# Designing a minibinder for a YtxH domain-containing protein

The target was a YtxH domain-containing protein from Verrucomicrobiales.

Target sequence, possibly a single domain: MKVNPSGQQVDTMKNYTLTTILGASALALMITSCESPQEEVREEKVEMKADAMEDKADQVRKDAEKNADMKEEQADAVRDNTDNEGAADSIEDNADATRKQGEQKADQIEEQADEVRETE

Starting binder sequence: NPPLIQTIRLETRRIRQILRAKIQQLRDNDAQRARRARQRGNTEGAKEKRKRNRRRTQAMLQMIRMKMKMLRRIARMMIRMIRR

This is the structural model for those sequences.
């Protein structure tokens, strides 16, 4: 066989074994940490607050997208039912602004979450 | 090792700021493209193309956001291991 089964088999076993050893070593390091119970609770509270802020940022993005999609549908209805292209264009520009503002607000919340984590 | 932790935090923030700027640029480009497309007409085909372009932009943004979330998680894990 021109195929190198030993090389492939060794490489596959090496990758699987290496991933397992790295995962187990990281877990063992976390378990053997000597950090005090009070310090662990404080760090967990900080991470929970930061995670909640990131979830809020994601929700701000989702809400902005939903609102913008509704405005796009309104603009489509205006174009389909009237000759007022200017009104439809203005609604669609407002939808795009809504998306951008949502993204910027979410970015600000995530930056604040980073600052909360840096107090650790 | 406080200097190493500070370095990790600084580099993570720097990379995330670059990715956030890319997200905002993609948003601006998508809005400009949609505005120009509307000026050329509003046929059903043009409406579908605008929706398809927006879905494509959303997929790119989602990939970047996933990378930013992974970066945060890796940096947090590295810092916890250094502190312990």
């Amino acid at each position: 066989m021109k195929v190198n089964p030993s090389g492939q088999q060794v490489d596959t076993m090496k990758n699987y074994t290496l991933t397992t050893i790295l995962g187990a070593s990281a877990l063992a390091l976390m378990i053997t940490s000597c950090e005090s119970p009070q310090e662990e609770v404080r760090e967990e509270k900080v991470e929970m607050k930061a995670d909640a802020m990131e979830d809020k940022a994601d929700q701000v993005r989702k809400d902005a997208e939903k609102n913008a999609d509704m405005k796009e549908e309104q603009a489509d209805a205006v174009r389909d039912n009237t000759d007022n292209e200017g009104a439809a264009d203005s609604i669609e520009d407002n939808a795009d602004a809504t998306r951008k503002q949502g993204e910027q607000k979410a970015d600000q919340i995530e930056e604040q979450a980073d600052e909360v984590r840096e107090t650790e | 090792n406080p200097p190493l932790i500070q370095t990790i935090r600084l580099e993570t923030r720097r990379i995330r700021q670059i990715l956030r700027a890319k997200i905002q640029q993609l948003r601006d480009n998508d809005a400009q493209r949609a505005r120009r497309a509307r000026q050329r007409g509003n046929t059903e085909g043009a409406k579908e193309k605008r929706k398809r372009n927006r879905r494509r932009t959303q997929a790119m943004l989602q990939m970047i956001r996933m990378k930013m979330k992974m970066l945060r998680r890796i940096a947090r894990m590295m810092i916890r291991m250094i502190r312990r």

Every structure and binding outcome here came from computation, and none was measured.

## Helix 2 and other charged contacts

The first candidate carried K69F, and its predicted binding was far weaker than that of the starting design. On binder helix 2, K69 had formed a salt bridge with target D58. Phenylalanine cannot pair with a carboxylate in this way, which probably contributed. The variant could not be placed reliably on the target, so its contacts were unknown.

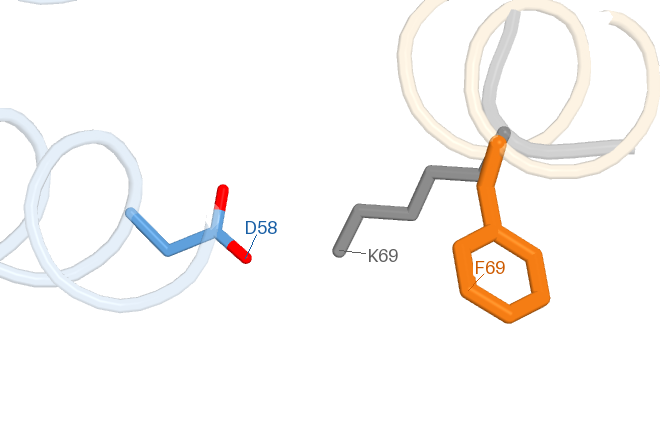
K69F laid onto the earlier pose, with the old side chain gray, the new one orange and target D58 blue. Only one of the repeated predictions is pictured each time, with dashes for its possible hydrogen bonds; the description keeps to bonds found in a majority of the models.

With R35W+R76E, predicted affinity fell. Binder R35, on helix 1, had paired with target D93, and binder R76, on helix 2, with target E47 and D51. No dependable pose emerged. Tryptophan removed a positive charge, while glutamate would face like charges, so either mutation could have been responsible.

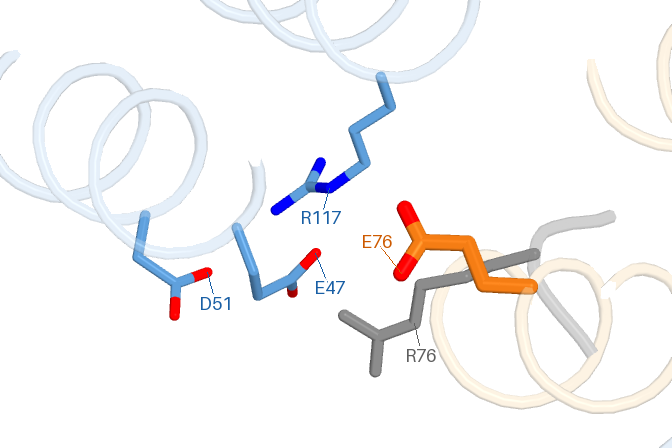
R76E with target E47, D51 and R117.

When R76P was modeled, the complex was greatly destabilized, and the binder's placement was uncertain. Besides giving up the salt bridges to target E47 and D51, proline lacks the backbone NH that a helix uses for hydrogen bonding. It may therefore have distorted helix 2.

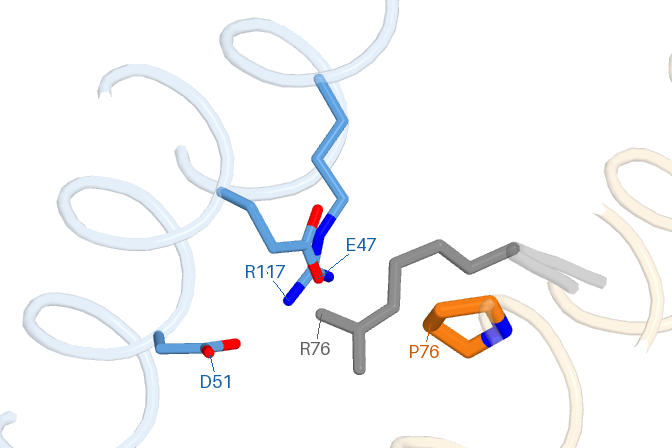
R76P with target E47, D51 and R117.

Introducing R84Y gave a weaker predicted complex. R84, the binder's last residue, had hydrogen-bonded to target S33 and formed salt bridges with E35 and E40. A neutral ring plausibly suited these acids less well, although there was no trustworthy pose to inspect.

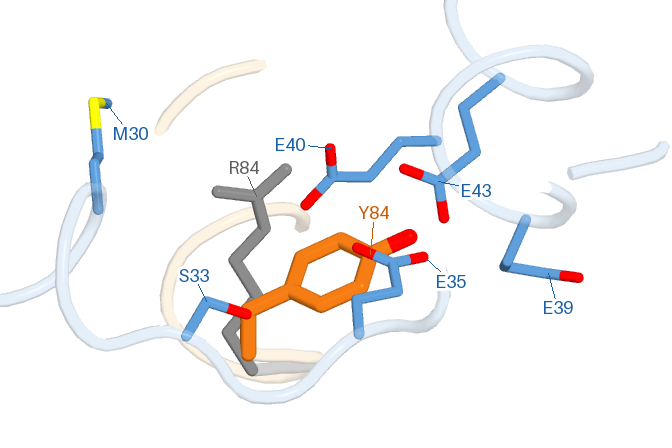
R84Y laid onto the earlier pose, with target residues including S33, E35 and E40.

## Around target R99 and R61

The Q24K+R54Q candidate was predicted to bind far more weakly than the starting design. Binder Q24, on helix 1, had only grazed target Q104 and D107, whereas binder R54, on helix 2, had bridged target E72 and D96 and rested against R99. Losing R54 seemed the likelier cause, but the mutations came together and yielded no reliable pose.

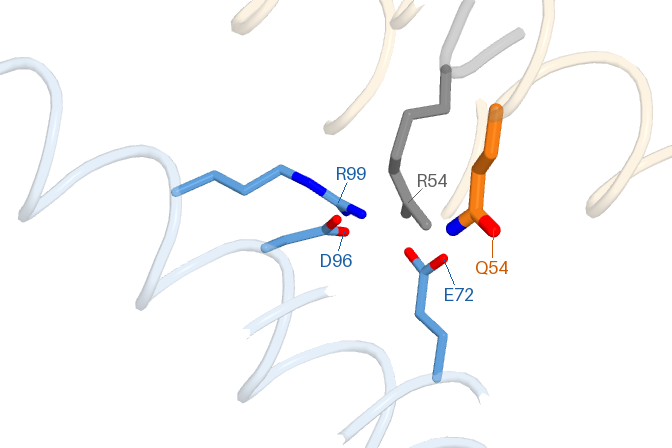
R54Q with target E72, D96 and R99.

For R54P, the prediction was weakened binding, again without a settled pose. Both replacements at this position removed the charge facing target E72 and D96, suggesting that it mattered, though proline could also have disturbed the helix. The starting design remained the best design so far.

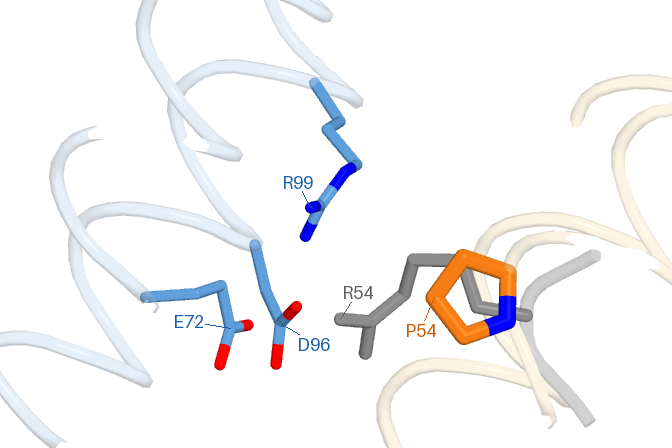
R54P laid onto the earlier pose, with target E72, D96 and R99.

With R65Y, predicted affinity rose, and this became the best design so far. On binder helix 2, R65 had paired with target E103 but also pressed against the positively charged target R61. Tyrosine lay against both and hydrogen-bonded to E103, probably relieving repulsion while preserving a polar contact. The pose shifted, and binder Q58 lost its hydrogen bond to target E65.

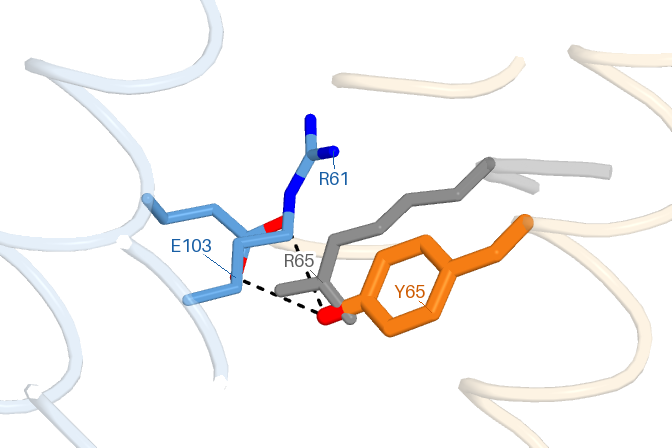
R65Y with target R61 and E103.

## Along the target's acidic helices

When Q58R+R76Y was modeled on that design, the complex was stabilized, and both helix 2 mutations were carried forward. Binder Q58 had been only brushing target E65, whereas arginine formed salt bridges with E65 and D69, despite lying near target R99. Binder Y76 gave up the bridges to target E47 and D51, but stayed against E47, hydrogen-bonded to the E43 backbone and removed a positive charge from beside R117. In the shifted pose, binder R80 paired with target E43, while binder R9 lost its hydrogen bond to the target backbone. Neither mutation could be credited alone.

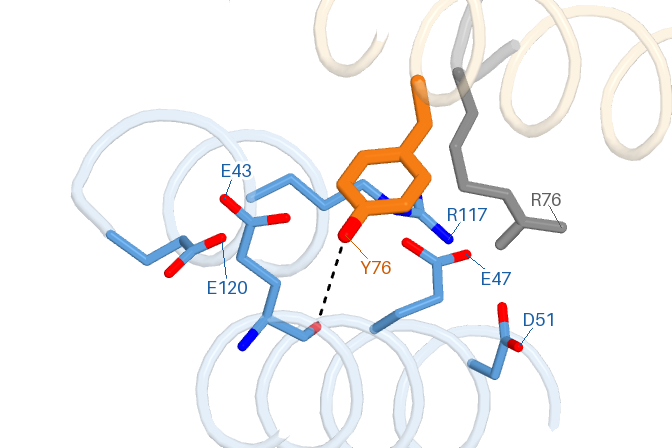
R76Y with target E43, E47, D51, R117 and E120.

Introducing R9Q left the predicted complex about as tight as before, and the mutation was not kept. Near the start of binder helix 1, R9 had leaned on target E118; glutamine only skimmed R117 and E118. Elsewhere, binder R80 gained a bridge to target E44, and some packing against target D96 and R99 disappeared. Position 9 appeared to contribute little.

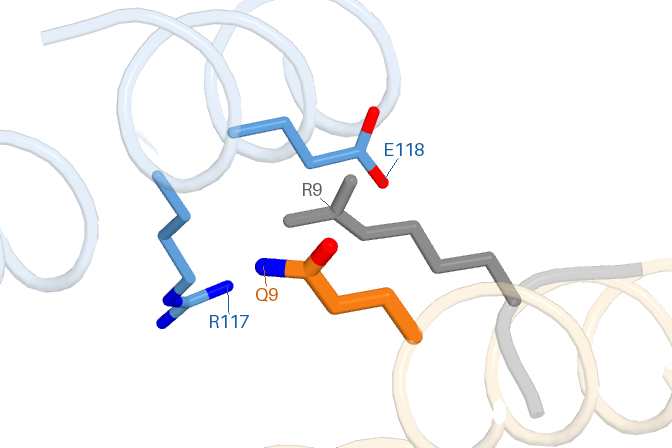
R9Q with target R117 and E118.

The R58K candidate had predicted binding on par with that of the best design so far. Lysine reproduced arginine's packing against target E65 and its salt bridges with E65 and D69. This suggested that either long, positive side chain could serve here. The binder kept R58.

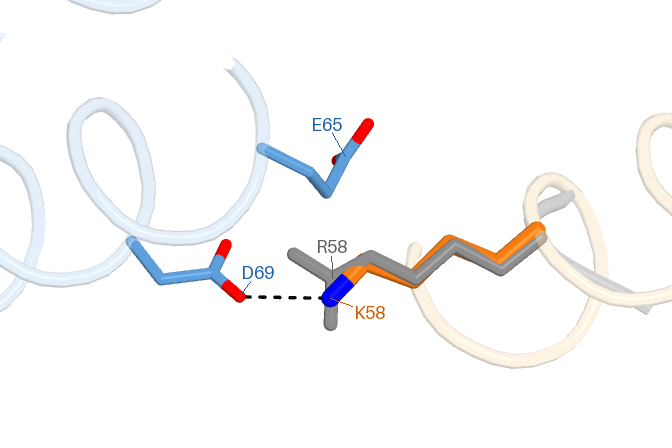
R58K with target E65 and D69, the old binder laid onto the new pose.

For R20K+Y76H, binding was predicted to weaken, and the pair was dropped. On binder helix 1, R20 had formed salt bridges with target D107, E110 and E111; lysine, whose charged group is more compact, bridged only to E111. Binder H76 replaced tyrosine's contacts with a hydrogen bond to target E47 and packing against R117. Either the reduced charge network or the lost tyrosine contacts might have explained the decline.

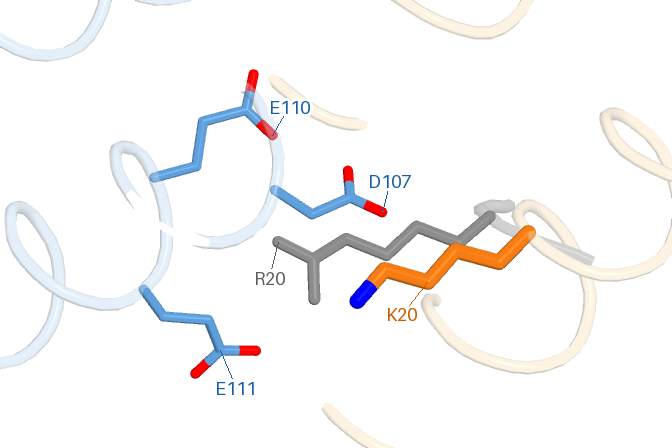
R20K with target D107, E110 and E111.

## The patches around target D76 and E103

With I23S+R35D+K47Y+Y65H, predicted affinity fell sharply, and none was retained. On binder helix 1, S23 lost isoleucine's packing against target E103, while position 35 had no lasting contact before or after. On helix 2, Y47 hydrogen-bonded to target D76 and lay against R79, but lost lysine's bridge to D80. Binder H65 kept tyrosine's contacts. The pose moved, separating binder D28 from target K100 and bringing binder D30 near target D96. Lost packing and reduced positive charge were plausible causes, but could not be disentangled.

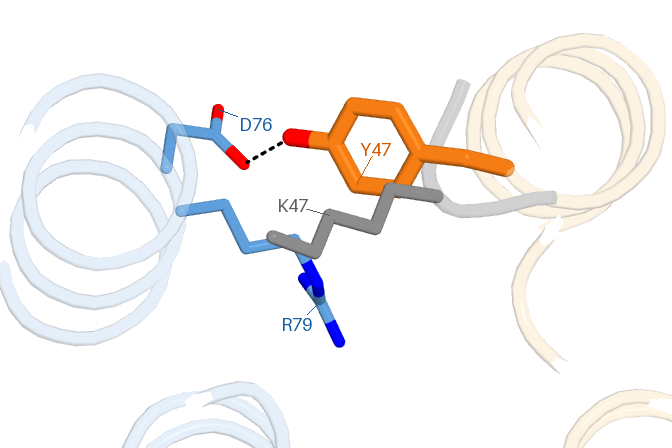
K47Y with target D76 and R79, the old binder laid onto the new pose.

When Q24M+K47R was modeled, the complex was stabilized, making this the best design so far. Binder Q24 had made no persistent contact, but methionine settled against target K100 and E103, whose side chains offer nonpolar carbon beneath their charged tips. Binder R47 kept the bridge to target D80 and also paired with D76, as arginine's broad charged group allows. Either mutation, or both, could have helped.

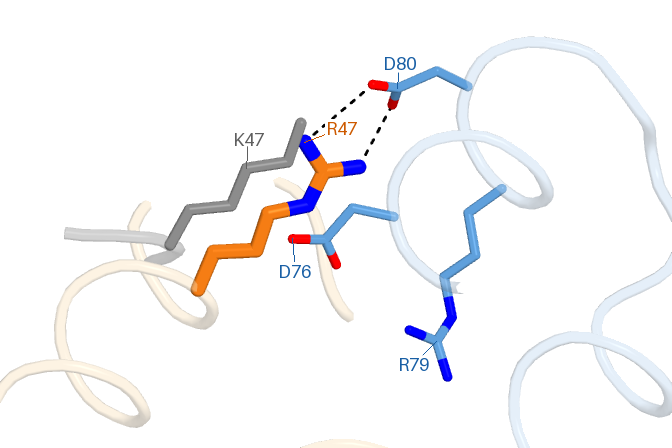
K47R with target D76, R79 and D80.

Introducing R27Y weakened the predicted complex, so R27 stayed. From binder helix 1, it had formed salt bridges with target E65 and E103, while lying close to R99. Tyrosine hydrogen-bonded to E65 and rested against R99, K100 and E103, and binder R58 lost its packing against E65. The same substitution had helped at position 65, but here the salt bridges were apparently worth more than added packing and relief from repulsion.

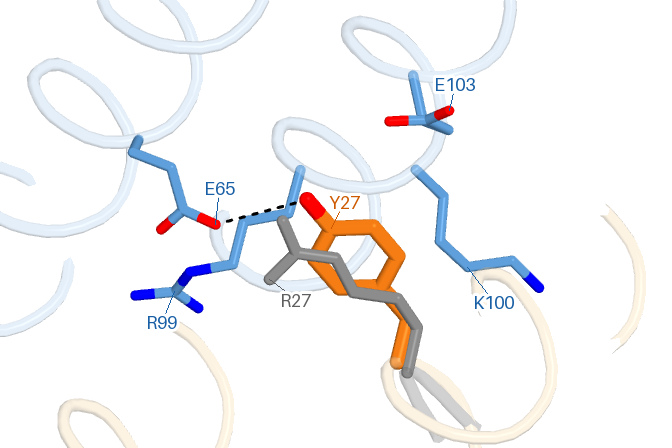
R27Y with target E65, R99, K100 and E103.

## Helix 1 and the acids from target D107 to D114

The Q17R+R20S+Q25R+R80K candidate was predicted to bind more strongly than the best design so far, and replaced it. Binder R17 reached target E111, where glutamine had made no lasting contact. Binder S20 exchanged arginine's salt bridges for a hydrogen bond to target D107, while binder R16 gained a bridge to D107 and packing against E110. Position 25 stayed out of contact, and K80 lost arginine's bridge to target E43. Neighboring arginines may have compensated for R20, but no mutation was isolated.

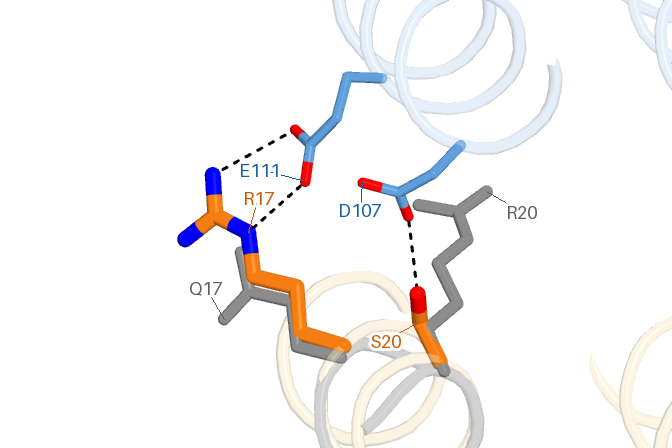
R20S and Q17R with target D107 and E111, the old binder laid onto the new pose.

For R16A+D28S+R35V+L71I, predicted binding was about unchanged, and the set was not adopted. Alanine erased binder R16's bridges to target D107, E110, E111 and D114, and binder S28 lost the bridge to target K100. Binder position 35 still only grazed target D93, and position 71 had no persistent contact. New bridges from binder R17 to target D107 and binder R72 to target D114 may have compensated, but the contacts did not fully explain why such losses were tolerated.

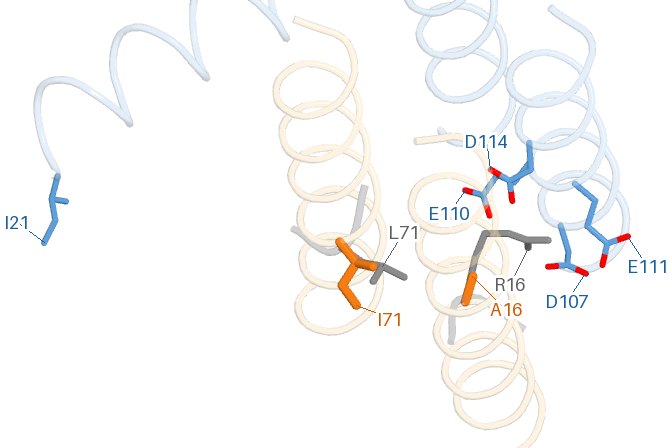
R16A and L71I with target I21, D107, E110, E111 and D114.

## The interface as a whole

The best design overall carried Q17R+R20S+Q24M+Q25R+K47R+Q58R+R65Y+R76Y+R80K and was predicted to bind far more strongly than the starting design.

Final binder sequence: NPPLIQTIRLETRRIRRILSAKIMRLRDNDAQRARRARQRGNTEGAREKRKRNRRRTRAMLQMIYMKMKMLRRIAYMMIKMIRR

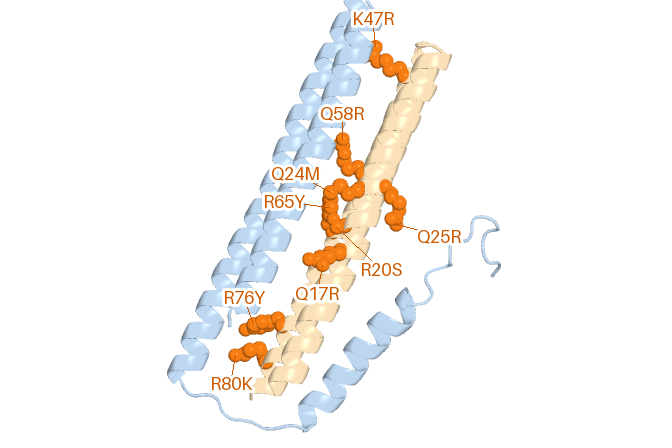
The final complex, with the target pale blue, the binder pale orange and the mutated side chains as orange spheres.

The predictions favored long, positive side chains facing the target's acids. The clearest cases were binder R27 at target E65 and E103, binder R54 at E72 and D96, and binder K69 at D58, with binder R84 also mattering in the starting design. Position 58 accepted arginine or lysine, and arginine at 47 belonged to a favored pair. Binder R13, R16 and R17 covered the acids from target D107 to E118, apparently with some redundancy.

Neutral side chains were favored at certain sites where the target mixed positive and negative charges. Binder Y65, against target R61 and E103, was the only improvement shown in isolation. Binder M24, packing against target E103 alongside binder I23, and binder Y76, against target E47, were supported only in combinations.

The predictions argued against proline within helix 2, against aromatic replacements at binder positions 27, 69 and 84, and, less directly, against adding acidic residues. They favored keeping the central salt bridges and adding packing beside them.